The target is a barstar (barnase inhibitor) domain-containing protein.

Target sequence: MSSRWNGSTDQVVVCSRSALVELAAVLPAAGRFVVARLDGTRMTDADHAFYEFSDALFFPGYFGWNWAALSDCLRDLNWLPADGYLIVVENAPRVLSSSAEDRHTLFRILSQAVHHWASPFGQPEFTVLLLCDRDDEAALLRQEIARADDGTPHSGDRRGLQRHQG

Starting minibinder: SKKKYLILPNPEEQLKFSTKFVEEAFDDWREDIRESNLSEEEKKKEIAEVDKAEKMFLKKMEEFKEAVEAAQ

Backbone model:
């Protein structure tokens, strides 16, 4: 069995329609997988984004319907035990298109979740795939993801890093 | 395909899912072209490019299928 999909990817994946032939590299390869399909056109504001994730990943009753709660759930997933998770966001350019701040926050949370699961300690594989129609849309999405990833605060990491270096 | 999540228990079911998932994406792409404001001539050209891309994908999936079968 090839290792065509691995959880060591440390970035949210963006794929335009011209690159669909390459999707085999990010699709599940082995084991028990949970595949969640989300529709970016339904994510018209933060509440609808929370609904889309909650429905697609069967969030538990303690979900708090806010950004911090979404981040916590995506880093947990203990109610959906699996060898890997694939979260597919279709129509990704439409995600929260009316609120740059909320869109940035969601992309940061998705990047944080990917980083959380990509650690090399035998955790399940975790992939977020953003689908779009055109190559120019994909390029813009990659830039947005990179900006959200670079701006993510690591308060625990900063405190721990300063201690370890000191 | 209409479920929000799936459990994929073995390599054969994973291959079926991967193939079906991408085939649905190609079908959606063709439908968007048909519903677009492009001329009928442009639609035919764009659909032909989608058909070509799908043929390439299916060839890659057949190669993957052979590798999975050889590993069993």
């Amino acid at each position: 069995m090839s290792s065509r999909w691995n959880g060591s990817t440390d970035q949210v994946v963006v794929c335009s329609r011209s690159a669909l032939v390459e999707l085999a590299a990010v699709l599940p390869a082995a084991g028990r997988f949970v595949v969640a399909r989300l529709d970016g056109t339904r994510m018209t504001d933060a509440d609808h984004a929370f609904y889309e994730f909650s429905d697609a990943l069967f969030f538990p009753g303690y979900f708090g319907w806010n950004w911090a709660a979404l981040s916590d759930c995506l880093r947990d997933l203990n109610w959906l035990p699996a060898d890997g998770y694939l979260i597919v966001v279709e129509n990704a350019p439409r995600v929260l298109s009316s609120s740059a701040e909320d869109r940035h926050t969601l992309f940061r949370i998705l990047s944080q979740a990917v980083h959380h699961w990509a650690s090399p300690f035998g955790q399940p594989e975790f992939t977020v795939l953003l689908l779009c129609d055109r190559d120019d849309e994909a390029a813009l999405l990659r830039q947005e993801i990179a900006r959200a990833d670079d701006g993510t605060p690591h308060s625990g990491d900063r405190r721990g890093l300063q201690r370890h270096q000191g | 395909s209409k479920k929000k999540y799936l459990i994929l228990p073995n390599p054969e079911e994973q291959l079926k899912f991967s193939t079906k998932f991408v085939e649905e994406a190609f079908d959606d792409w063709r439908e968007d072209i048909r519903e677009s404001n492009l001329s009928e001539e442009e639609k035919k050209k764009e659909i032909a490019e989608v058909d070509k891309a799908e043929k390439m994908f299916l060839k890659k999936m057949e190669e993957f299928k052979e590798a999975v079968e050889a590993a069993q």

All structures and binding changes are computed by a prediction model, not measured.

## Mutant 1: F64K

Binder F64, in the second helix, rests against target M1. With lysine there, the modelled interface improves greatly, and this mutant replaces the starting design as the reference. The binder shifts, and K64 hydrogen-bonds to the backbone of target A24 and L27 while touching A29. Its amine probably suits exposed carbonyls, to which phenylalanine cannot donate a hydrogen bond.

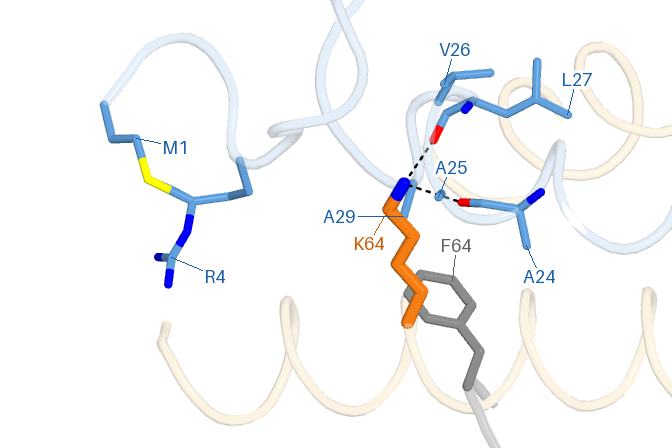
F64K near target M1, A24, L27 and A29, with the old side chain gray, the new one orange and target residues blue. In every panel, a dashed line is a polar contact in that particular model; the description keeps to bonds found in a majority of the models.

## Mutant 2: Q14K+F17V+K64L

Binder Q14 hydrogen-bonds to the backbone of target F33, F17 touches target V35, and K64 makes the bonds just described. Replacing all three is expected to hurt badly. No reliable placement emerges; leucine's inability to make K64's bonds is one plausible cause.

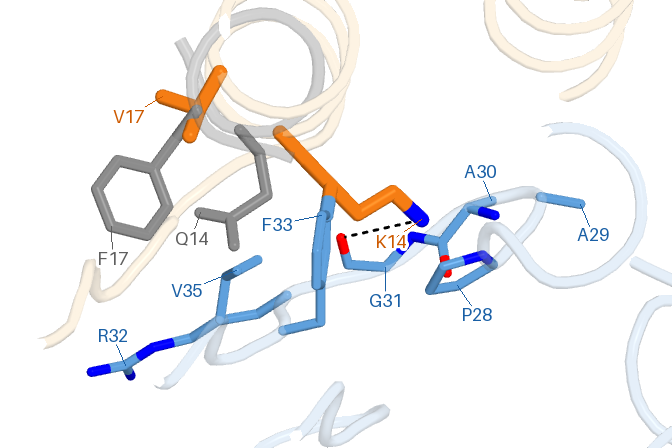
Q14K and F17V beside target P28 through F33 and V35.

## Mutant 3: A53L

Binder A53 only grazes target V21. The modelled interface deteriorates with leucine. The larger side chain still hardly reaches V21, and binder F57 loses target L27, suggesting that the bulk disturbs nearby packing without adding its own.

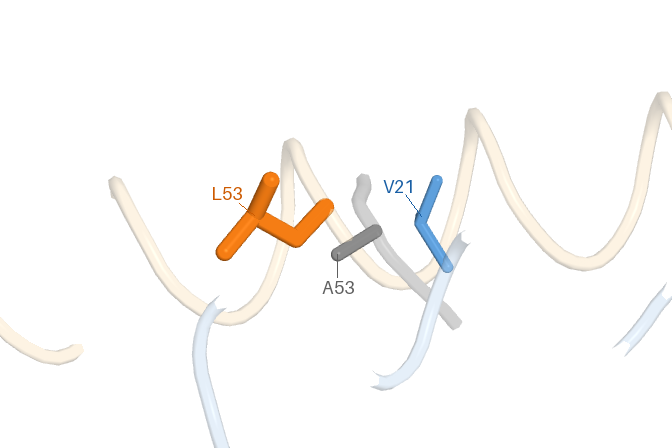
A53L beside target V21.

## Mutant 4: M61Q

Binder M61 lies against target A24 and L27. Glutamine leaves the modelled interface about the same, so the reference stays. Q61 merely brushes A24, but the binder shifts and its Y5 reaches target R32 and P81, perhaps compensating.

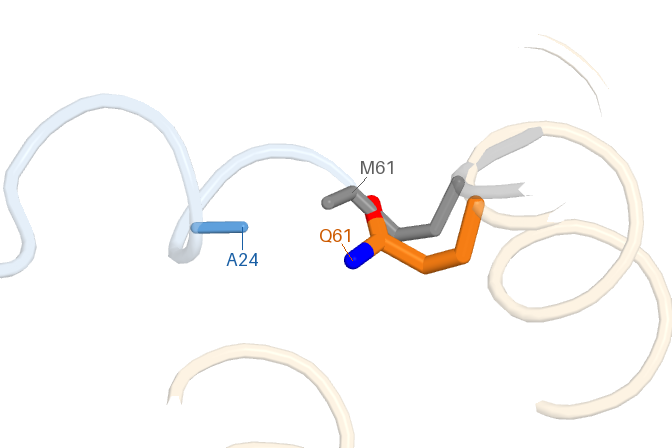
M61Q near target A24, with the old binder overlaid on the new pose.

## Mutant 5: E24V

Binder E24, in the first helix, forms a salt bridge with target R37. Valine is expected to hurt severely. It makes no lasting contact and the binder shifts, so the charge pair probably helps position this helix.

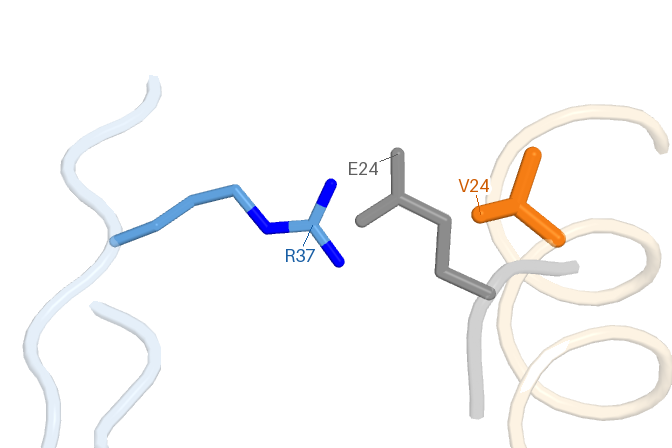
E24V beside target R37.

## Mutant 6: K2R+V22N+K64E

Binder K2 skims target R37, V22 skims target L20, L23 and L27, and K64 bonds to the target backbone. The modelled interface deteriorates sharply, leaving no dependable pose. Glutamate facing carbonyls and asparagine facing leucines both look unfavorable, though their effects cannot be separated.

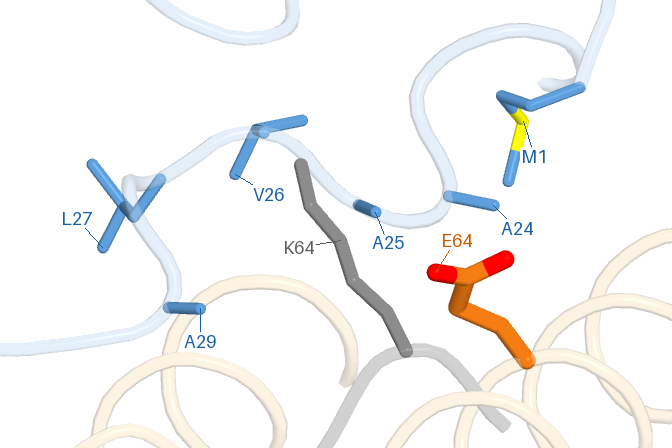
K64E near target A24, L27 and A29.

## Mutant 7: L15F+K60G+K64E

Binder L15 lightly contacts target P28 and A29, K60 lies on target V21 and A24, and K64 bonds to the adjoining backbone. This combination is expected to hurt greatly. The binder's placement becomes uncertain. Like the other mutants that remove K64, it gives up a hydrogen-bond donor, and glycine may also loosen the helix.

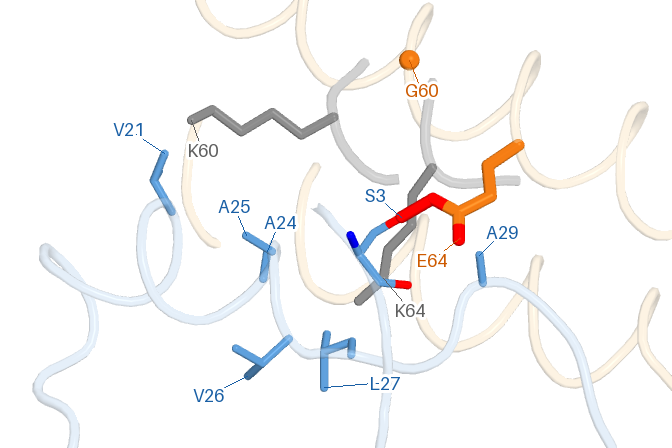
K64E and K60G near target V21, A24, L27 and A29.

## Mutant 8: F21V+K60R+M61Q

Binder F21 nests among target L27, R37, L86, V88, L129 and L131, while K60 and M61 both touch target A24. The modelled interface deteriorates severely, with no trustworthy pose. Valine probably underfills the largely hydrophobic pocket, although the other substitutions may contribute.

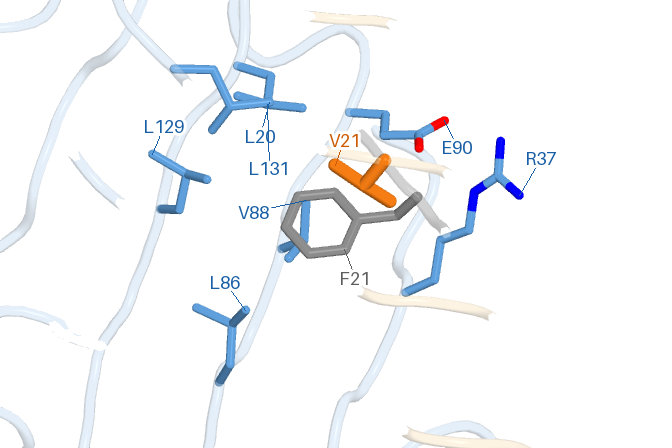
F21V among target R37, L86, V88, L129 and L131.

## Mutant 9: Y5F+L6Y+L8P

On the binder's strand, Y5 grazes target F58, L6 packs against it, and L8 grazes target R32. The modelled interface improves, making this the reference. Y6 spans target F58 and L80, and binder P9 gains a backbone hydrogen bond to target R32, while F5 and P8 remain marginal. Broader aromatic packing may help, but no substitution is tested alone.

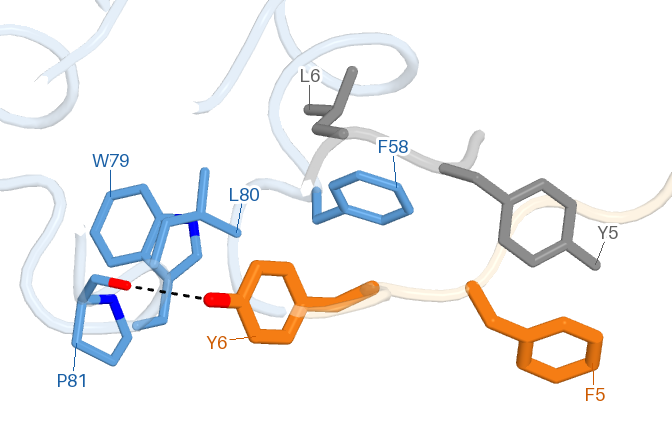
L6Y and Y5F near target F58 and L80, with the old binder overlaid on the new pose.

## Mutant 10: M61Q

Binder M61 now contacts target A24, L27 and A29. In this background, glutamine is expected to hurt badly. No reliable pose remains. The substitution was neutral in mutant 4, so the current arrangement may depend more on methionine's nonpolar packing.

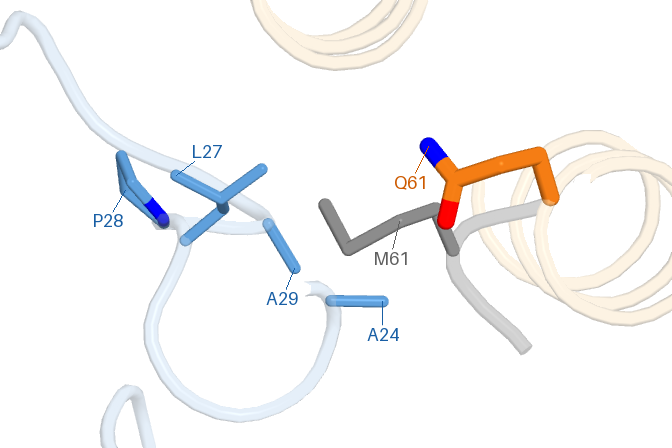
M61Q near target A24, L27, P28 and A29.

## Mutant 11: P8L+Q14N+F17W

Binder P8 hardly reaches target R32, Q14 contacts target A29 through G31 and F33, and F17 only brushes target V35. Together the substitutions are expected to help, and all enter the reference.

The restored L8 pairs with the backbone of target F33 and packs against P28, F33 and V35. N14 lies along target P28 through A30 and hydrogen-bonds to the G31 backbone. W17 covers target P28, V35, R37 and L86. The three probably work by fitting around the same loop and strand.

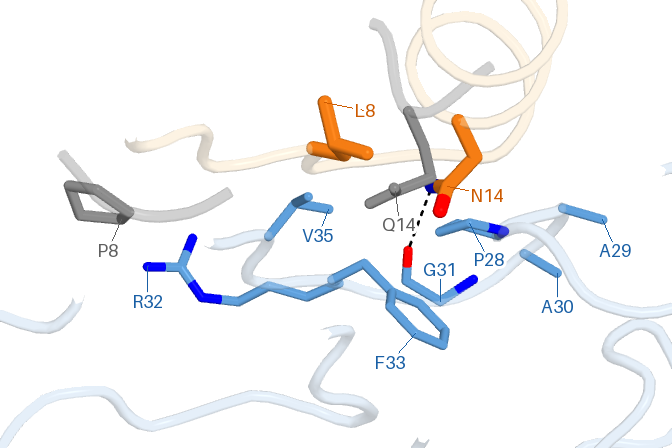
Q14N and P8L beside target P28 through F33 and V35.

## Mutant 12: S1E+N14Y+W29Y

Binder S1 has no stable contact, N14 bonds to target G31, and W29 covers target R17 and L20. Here the modelled interface deteriorates. E1 only grazes target R37, and Y29 loses target L20. Y14 bonds to the backbone of target V26 instead, while binder L8 loses target P28, possibly through crowding.

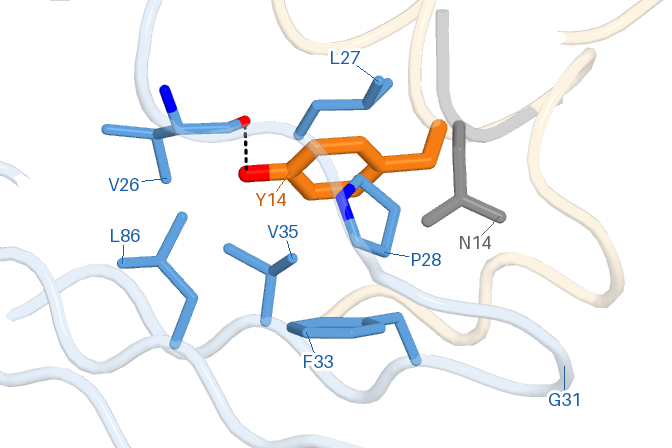
N14Y among target V26, P28, G31, F33 and L86.

## Mutant 13: N14F

Binder N14 sits along target P28 through G31. Phenylalanine alone is expected to hurt. It reaches target P28, F33, V35 and L86, but the G31 bond disappears and binder L8 loses its packing on the first three. The ring seems to compete for surface that L8 already covers.

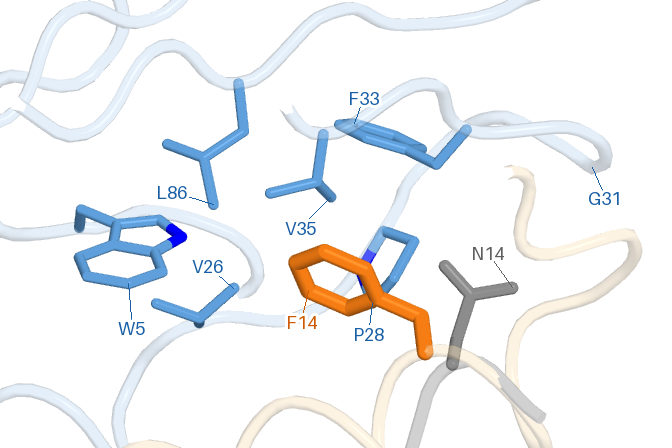
N14F among target P28, F33, V35 and L86.

## Mutant 14: K4I+F26M+F57I

Binder K4 forms salt bridges with target E52 and D55, F26 touches target L20, and F57 covers target V21 and A24. With all three replaced, the modelled interface deteriorates. I4 keeps the backbone bond to target R37 and touches A56, M26 retains target L20, and I57 trades target A24 for L23. The lost salt bridges are a likely cost, though losing two rings may also matter.

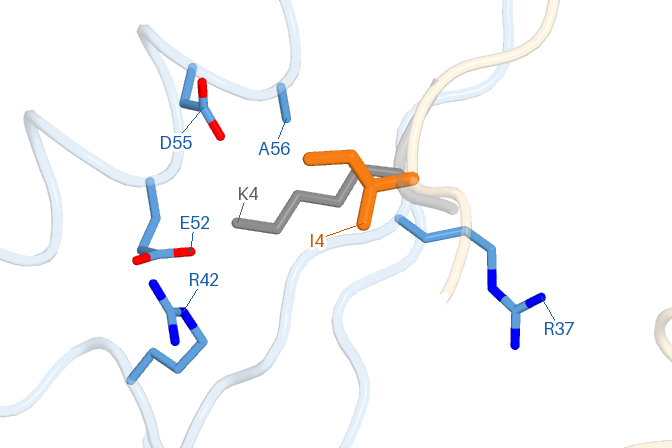
K4I near target R37, R42, E52, D55 and A56.

## Mutant 15: M56E

Binder M56 leans on target V21. Glutamate is expected to make little difference and is not carried forward. It still touches V21, suggesting that this position tolerates a charged tip on a long side chain.

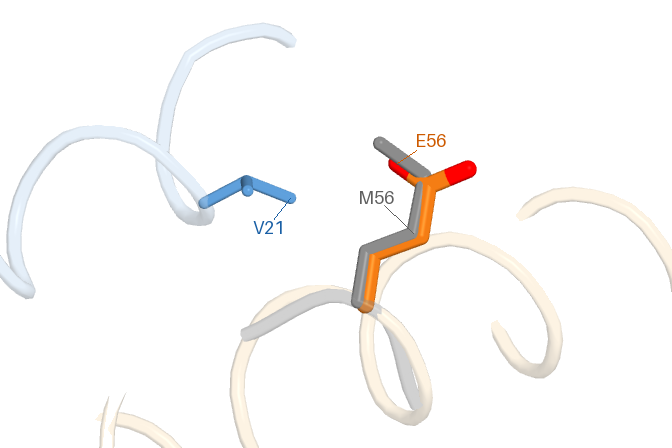
M56E beside target V21.

## Mutant 16: N14R+D28L+F57R

Binder N14 bonds to target G31, D28 skims target R17, and F57 rests on target V21 and A24. The modelled interface deteriorates sharply. Yet both arginines bond to the target backbone, and L28 packs against target R17. These contacts do not explain the result, though binder L8, P11 and L15 each lose packing on the target's P28–A30 loop.

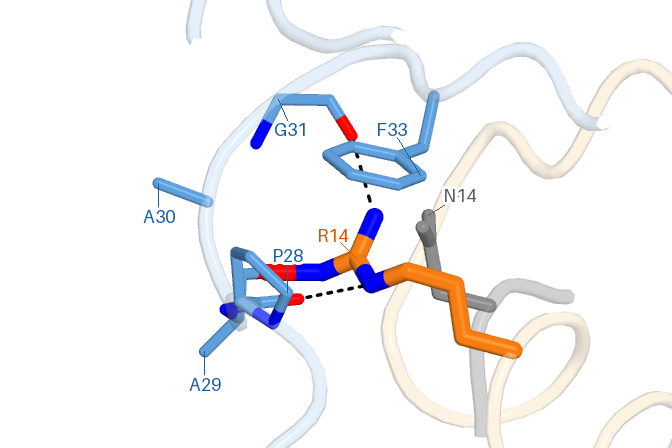
N14R beside target P28 through G31 and F33.

## Mutant 17: K2W+L8V+F21R

Binder K2 brushes target R37, L8 pairs with target F33, and F21 sits among target L27, R37, V88 and L131. These substitutions are expected to hurt severely. The binder cannot be placed reliably, plausibly because arginine brings charge into a hydrophobic pocket beside another arginine.

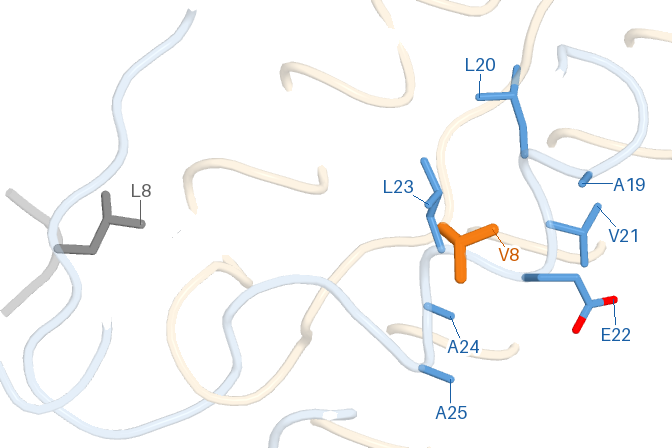
L8V with target A19 through A25, with the mutant overlaid on the reference pose.

## Mutant 18: L15I+F21Y+F57K

Binder L15 touches target A29, F21 occupies its pocket, and F57 covers target V21 and A24. The modelled interface deteriorates greatly. Y21 hydrogen-bonds to target E90 but loses L27 and V88, I15 moves to target L27, and K57 loses target A24. The new bond apparently cannot offset the disturbed packing.

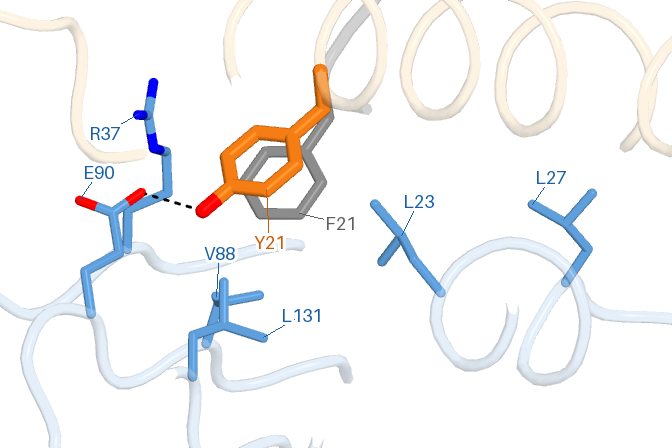
F21Y among target L23, L27, R37, V88, E90 and L131.

## What the target wants

The best design overall is mutant 11, which differs from the start by Y5F+L6Y+Q14N+F17W+F64K and has a greatly improved, confidently modelled interface.

Final sequence: SKKKFYILPNPEENLKWSTKFVEEAFDDWREDIRESNLSEEEKKKEIAEVDKAEKMFLKKMEEKKEAVEAAQ

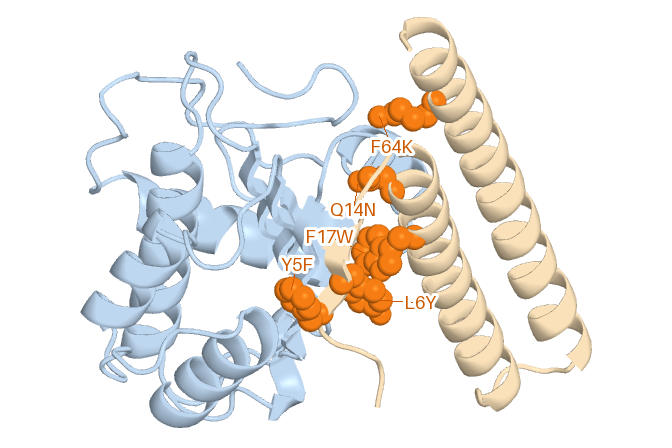
The final complex, with the target pale blue, the binder pale orange and side chains that differ from the start as orange spheres.

The predictions favor hydrophobic packing bordered by well-placed polar groups. Single substitutions give the clearest support for binder K64 donating hydrogen bonds to the target backbone (W5 and A24 in the final model), E24 pairing with target R37, and a small polar N14 beside target G31. Nonpolar M61 matters in one of the two backgrounds tried.

Combined substitutions and contacts suggest the rest. The binder's K4, Y6 and L8 pair with the backbone of target R37, V35 and F33, with K4 also reaching target E52 and D55. Binder F5 covers target V34, F58 and L80, while W17 and F21 lay aromatic rings on the target's sheet. Binder F26, W29 and F57 cover the helix around target L20 and V21.

The predictions disfavor rings at binder position 14, leucine at 53, and removal of E24 or K64. Smaller or more polar replacements for F21 and positive charges at 57 also fare poorly, though only tested in combination. Position 56 appears more forgiving. An added contact is not expected to help when it displaces packing that a neighbor already provides.